Interviewer: Our target, a nucleotidyltransferase domain-containing protein from a Rhodospirillaceae bacterium, presents greasy side chains close to charged ones. How does a small binder cover the former without leaving the latter short of partners?

The target sequence: MSIGELTRLDTVVQVLRAHEAALQRDGVRHVDVFGSLARGSADVRSDVDLCVELDPAARAKGFAQVGQIEDLRAQLRAIVGAPVDLVVAPVSKPDLRRHIDEDAVRAF

The starting minibinder: PLYFLARNPEEAFEAFLRFLVEQGQFRDLASLRRQAARLGGRSLARVRRAAERYARNPERYDGYARFQ

Predicted starting complex, target first:
Amino acid sequence: MSIGELTRLDTVVQVLRAHEAALQRDGVRHVDVFGSLARGSADVRSDVDLCVELDPAARAKGFAQVGQIEDLRAQLRAIVGAPVDLVVAPVSKPDLRRHIDEDAVRAF
Amino acid sequence: PLYFLARNPEEAFEAFLRFLVEQGQFRDLASLRRQAARLGGRSLARVRRAAERYARNPERYDGYARFQ
């Protein structure tokens, strides 16, 4: 039994950090957790809101980029063990950028 | 399932193509439709899933970089 209950946020951050090398090999430079989980208001069934920054050189183009992002979402889903709501930086929508900037917890 | 921008998968797909043109990913919708018509298998499935996500919550869909 863990001493002091790990929050869901702590668990998600730890598992993301544990996969940092693999994600970086796939072109992921950074991963932030945001939204209700980062604010401490998520329940066990909430989607995990993630914002990722891709290495520009690794970023695909056209329909290949659509596939790249869908594959990454599935990979992150497998890593965190819950549905992932994925945003890829740079974030152009002002309200979304503000929410991420206010809430974000850098996993790596 | 009900979509915010679309009633069925075909409408969701079309809405997503229009979004991609608006994002500057492609020059025009006619060219994009021709490219989309060549999609099959896993490539088509991935674009259909993205389109479905877009149609359900267009305000959260961001991060497609402009090309050219």

Designer: It needs nonpolar surfaces that fit closely and polar groups in the right places. All structures and binding effects here are computed, and only experiments could confirm them. Every swap is in the binder, and each mutant is compared with the parent sequence, the best design so far.

Interviewer: Take leucine 17 to isoleucine, phenylalanine 26 to histidine and arginine 42 to isoleucine.

Designer: That mutant ranks far worse, with no reliable binding pose. In the parent, Leu17 in helix 1 and loop residue Phe26 touch target Phe63, while Arg42 in helix 3 pairs with target Asp71. Packing and charge change together, so the cause is unresolved.

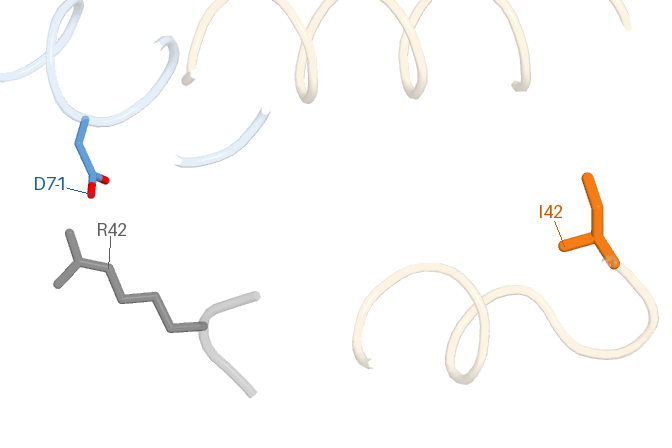
Arginine 42 to isoleucine near target Asp71, overlaid on the parent pose, with the old side chain gray, the new orange and the target blue. The close-ups each come from a single predicted structure, whose polar contacts are dashed; the text goes by what most predictions agree on, which may be fewer bonds.

Interviewer: What about proline 58 to leucine?

Designer: It is predicted to bind much worse, without a dependable pose. Pro58's backbone hydrogen-bonds to target Lys93. Leucine could do that too, so proline's rigidity may be what shapes this C-terminal loop.

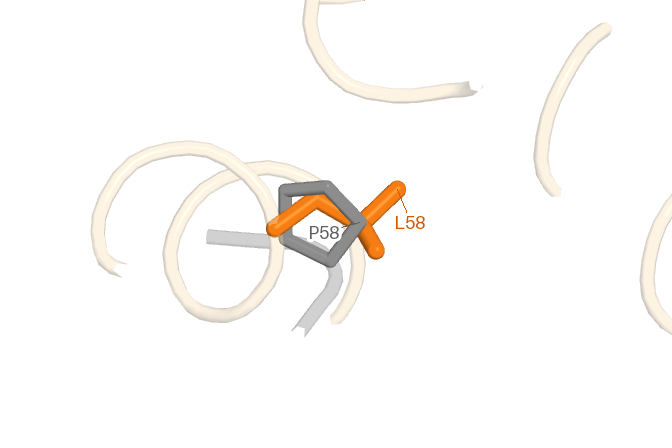
Proline 58 to leucine, overlaid on the parent pose.

Interviewer: And arginine 46 to lysine?

Designer: This outperforms in silico and becomes the parent sequence. From helix 3, lysine keeps the salt bridge to target Asp71 and adds packing against Glu70, although the hydrogen bond to target Gly67 and binder Arg42's salt bridge disappear. The slimmer cation may fit this acidic patch better.

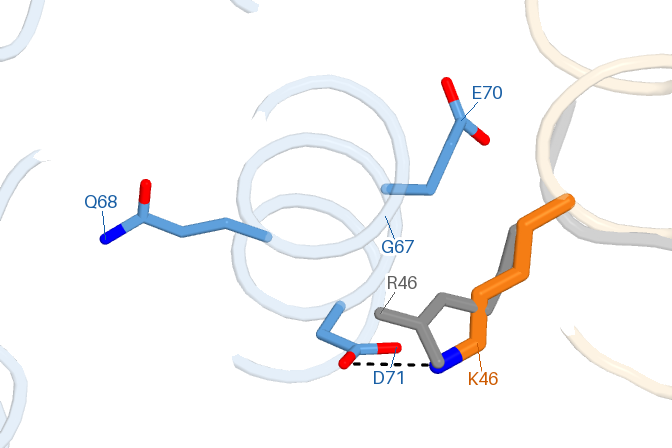
Arginine 46 to lysine beside target Gly67, Glu70 and Asp71.

Interviewer: Glutamine 35 to leucine, tyrosine 61 to valine and arginine 66 to asparagine?

Designer: Together they are expected to enhance affinity, and all carry forward. Leu35 in helix 2 offers target Phe63 a greasier neighbor. In the loop, Val61 gives up tyrosine's hydrogen bond to target Arg73 but keeps the backbone bond to Lys93. Asn66 gains a backbone bond to target Gln65, and binder Phe67 now reaches target Gly62 and Phe63. No single swap can take the credit.

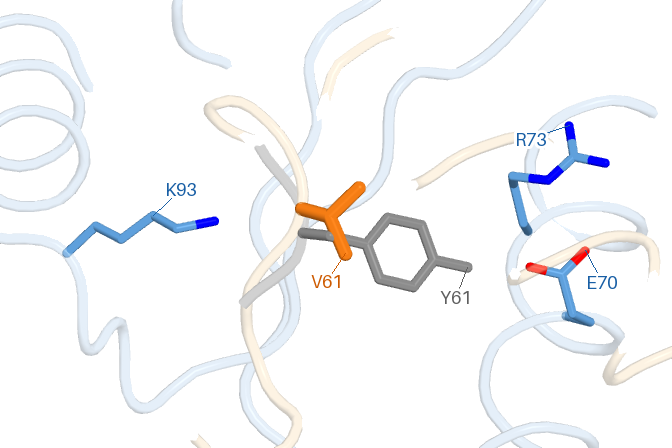
Tyrosine 61 to valine with target Glu70, Arg73 and Lys93.

Interviewer: Phenylalanine 16 to asparagine, arginine 49 to lysine and alanine 65 to glycine?

Designer: The mutant underperforms badly in silico and has no convincing pose. Phe16 in helix 1 covers target Val66, whereas Arg49 in helix 3 and Ala65 in the loop only graze the target. Losing nonpolar cover is plausible, but glycine could also loosen the loop.

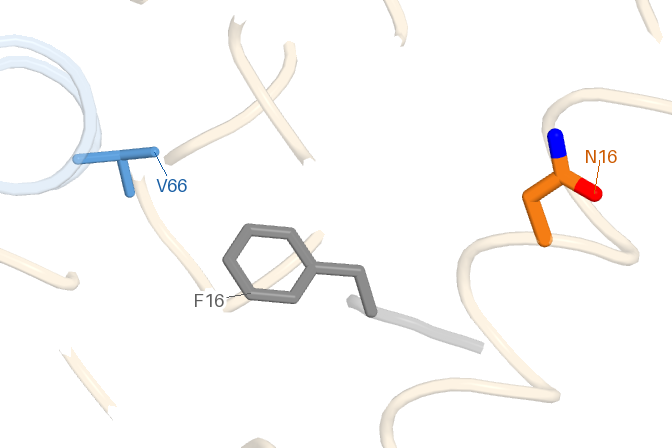
Phenylalanine 16 to asparagine near target Val66, overlaid on the parent pose.

Interviewer: How does aspartate 62 to leucine fare?

Designer: It is predicted to destabilize the complex severely. Loop residue Asp62 hydrogen-bonds to the backbone of target Ser92 and Lys93. Leucine touches target Val87 and Leu96 instead, and neighboring backbone bonds vanish, suggesting that grease cannot replace this polar anchor.

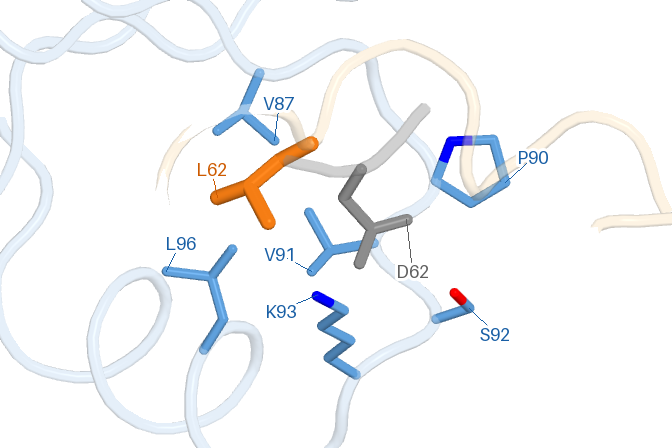
Aspartate 62 to leucine among target Val87, Ser92, Lys93 and Leu96.

Interviewer: Alanine 50 to isoleucine?

Designer: It ranks far worse. Ala50 in helix 3 rests against target Glu70, and isoleucine also reaches Val66. Despite new contacts nearby, binder Arg60 loses target Asp85 and binder Phe67 loses its backbone bond to target Gly62. The bulk probably shifts the binder.

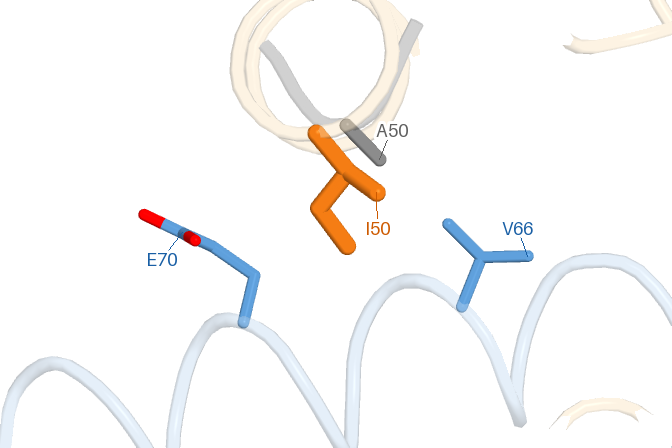
Alanine 50 to isoleucine beside target Val66 and Glu70.

Interviewer: Consider lysine 46 to glutamate, arginine 60 to isoleucine and valine 61 to methionine.

Designer: Predicted binding is much worse, and no credible pose emerges. Glu46 would put negative charge near target Asp71, and Ile60 cannot make arginine's salt bridges to target Asp49 and Asp85. Either could hurt, and methionine's share is unknown.

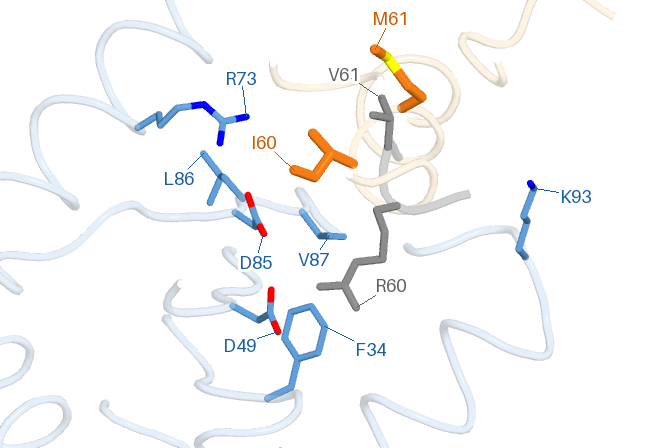
Arginine 60 to isoleucine and valine 61 to methionine near target Asp49, Asp85 and Lys93.

Interviewer: Lysine 46 to glutamate with arginine 53 to lysine and aspartate 62 to serine?

Designer: This underperforms heavily in silico, leaving the pose uncertain. Besides reversing the charge at 46, it alters helix 3's salt bridge from Arg53 to target Glu70 and shortens the anchor at 62. Their effects cannot be separated.

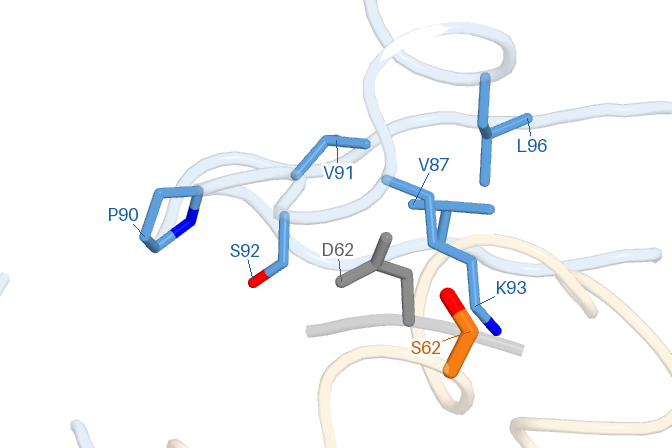
Aspartate 62 to serine near target Ser92 and Lys93, overlaid on the parent pose.

Interviewer: Arginine 60 to histidine and phenylalanine 67 to serine?

Designer: The pair is expected to reduce affinity sharply. Histidine, usually neutral, touches target Asp85 without arginine's salt bridges. Serine abandons Phe67's packing on target Gly62, Phe63 and Val66, so the loop loses both ionic and nonpolar contacts.

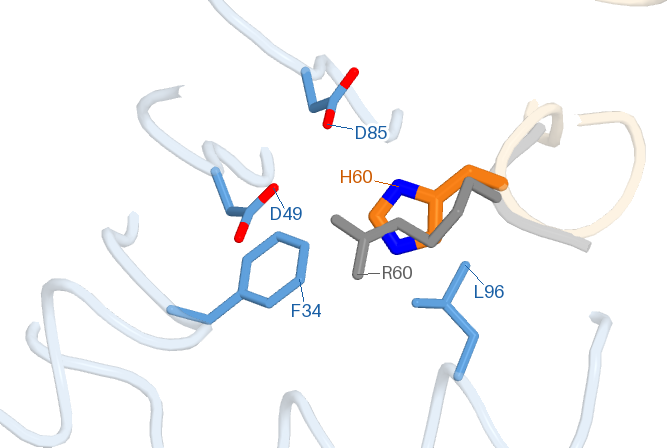
Arginine 60 to histidine near target Asp49 and Asp85.

Interviewer: Suppose leucines 17, 32 and 39 all go to tyrosine.

Designer: That ranks far worse, with no trustworthy pose. These leucines converge on target Phe63 from helix 1, helix 2 and the following loop. Larger rings carrying hydroxyls may crowd that pocket or disturb the binder's fold.

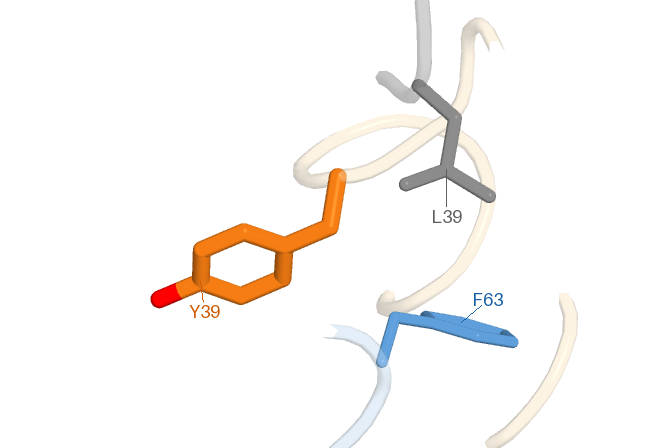
Leucine 39 to tyrosine near target Phe63, overlaid on the parent pose.

Interviewer: Serine 43 to leucine and arginine 60 to lysine?

Designer: They are predicted to stabilize the complex, and both join the parent sequence. Ser43 in helix 3 has no lasting target contact, whereas leucine packs against target Phe63 and Ala64. Lys60 keeps the salt bridge to target Asp85 but not Asp49, and binder Ala65 gains a backbone bond to target Gln65. Extra nonpolar cover may explain the gain, though neither swap is isolated.

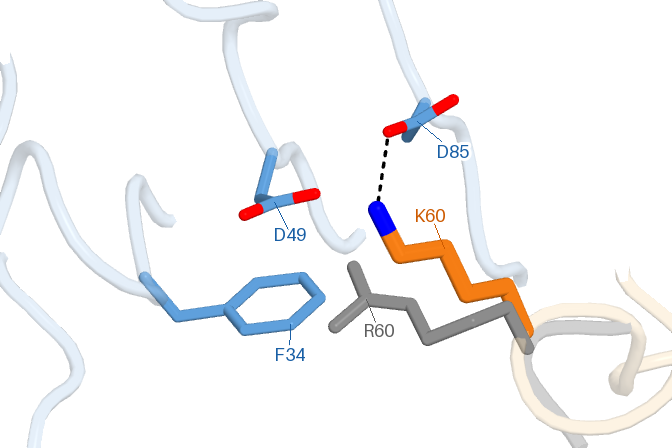
Arginine 60 to lysine near target Asp49 and Asp85.

Interviewer: Phenylalanine 16 to leucine, leucine 32 to isoleucine and alanine 65 to valine?

Designer: The mutant is predicted to bind much worse and lacks a reliable pose. All remain nonpolar, but their shapes change where the parent meets target Val66, Phe63 and Gln65, respectively. Greasiness alone seems insufficient.

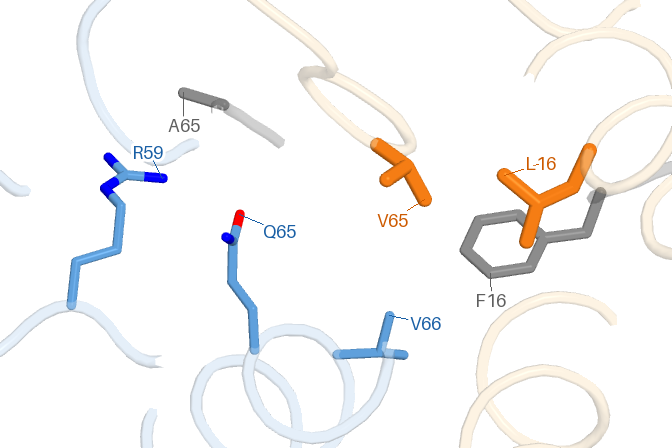
Alanine 65 to valine and phenylalanine 16 to leucine near target Gln65 and Val66, overlaid on the parent pose.

Interviewer: Phenylalanine 16 to tyrosine and glutamate 59 to isoleucine?

Designer: This underperforms in silico. Tyr16 only brushes target Val66, perhaps because its hydroxyl suits that spot poorly. Loop position 59 hardly meets the target either way, yet the loop loses backbone bonds to target Arg59 and Gln65.

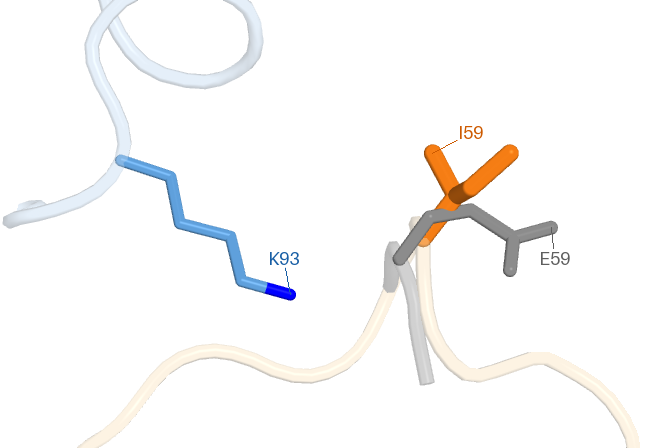
Glutamate 59 to isoleucine near target Lys93.

Interviewer: Lysine 60 to leucine?

Designer: Expected affinity drops steeply. The salt bridge to target Asp85 goes, leucine merely skims the surface, and binder Ala65 loses its backbone bond. As a lone swap, it argues for positive charge here.

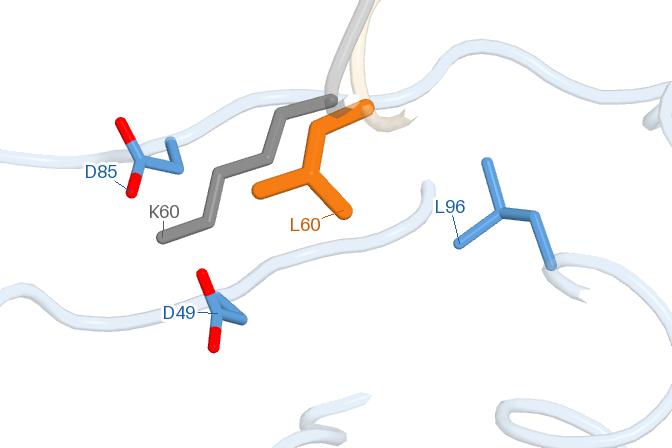
Lysine 60 to leucine near target Asp49, Asp85 and Leu96.

Interviewer: Tyrosine 64 to glutamine?

Designer: It is predicted to destabilize the complex greatly. Tyr64 in the loop lies against target Val66 and Ile69. Glutamine trades that for hydrogen bonds with target Gln65 and Pro90, which apparently cannot repay the lost ring packing.

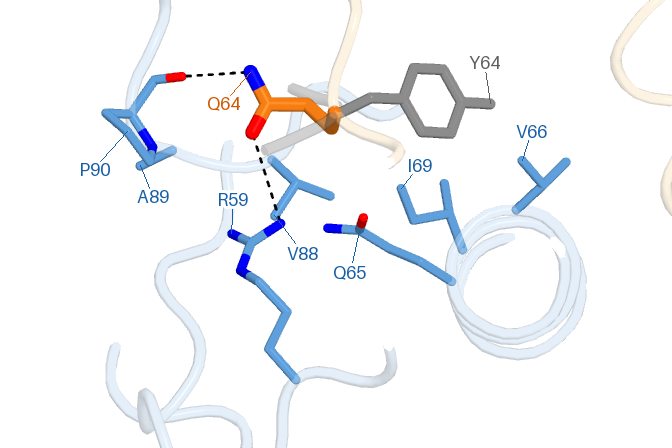
Tyrosine 64 to glutamine among target Gln65, Val66, Ile69 and Pro90.

Interviewer: Leucine 43 to tryptophan and phenylalanine 67 to isoleucine?

Designer: They rank far worse, and the pose is unresolved. Both parent residues touch target Phe63. Tryptophan may be too large, or isoleucine a poor substitute for a flat ring.

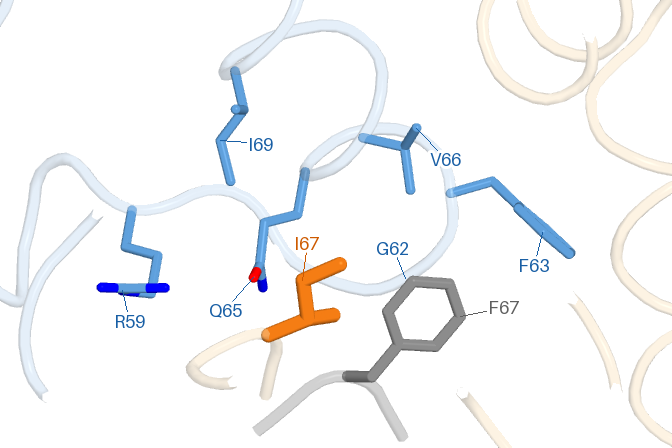
Phenylalanine 67 to isoleucine near target Gly62 and Phe63, overlaid on the parent pose.

Interviewer: Leucine 39 to phenylalanine and lysine 46 to alanine?

Designer: Predicted binding is far worse. Phe39 loses leucine's hold on target Phe63, although binder Phe26 gains contact there. Ala46 still touches target Glu70 but cannot pair with Asp71. Both losses may matter.

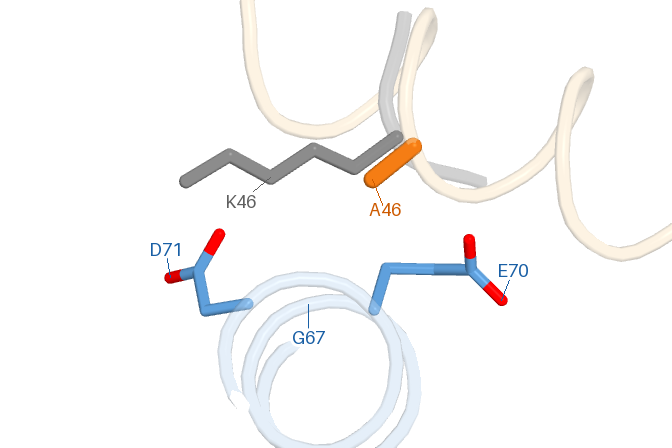
Lysine 46 to alanine beside target Gly67, Glu70 and Asp71.

Interviewer: Tyrosine 64 to leucine and alanine 65 to glycine?

Designer: This mutant underperforms by a wide margin in silico. Leu64 touches target Gln65 rather than Val66 and Ile69, and Gly65 loses alanine's backbone bond. Reduced reach and a floppier loop are both possible causes.

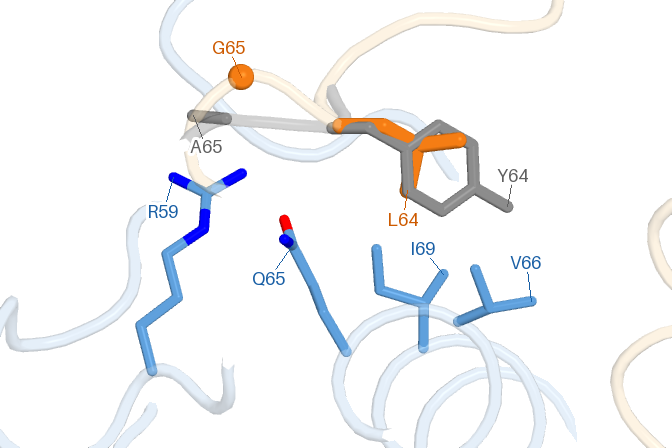
Tyrosine 64 to leucine and alanine 65 to glycine near target Gln65, Val66 and Ile69.

Interviewer: Which design comes out best?

Designer: The one carrying Leu35, Leu43, Lys46, Lys60, Val61 and Asn66. It ranks far better than the start, with a confidently predicted interface.

Its sequence: PLYFLARNPEEAFEAFLRFLVEQGQFRDLASLRRLAARLGGRLLAKVRRAAERYARNPEKVDGYANFQ

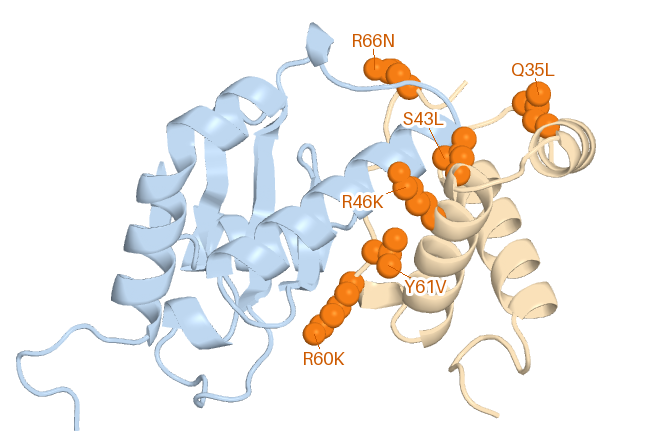
The final complex, with the target pale blue, the binder pale orange and changed side chains as orange spheres.

Interviewer: So what does this target want?

Designer: The predictions favor enclosing target Phe63 with binder leucines 17, 32, 35, 39 and 43, plus Ala36, Val47 and Phe67, and covering target Val66 with the rings of Phe16 and Tyr64. They favor binder cations at 46, 53 and 60, facing target Asp71, Glu70 and Asp85, respectively. The binder's loop does best with Pro58 and with Asp62 bonding to the target backbone at Ser92 and Lys93.

Single swaps warn against bulk at 50, leucine at 58, 60 or 62, and glutamine at 64. Combined swaps suggest, less firmly, avoiding larger rings around target Phe63 and losing the positive charge at binder position 46.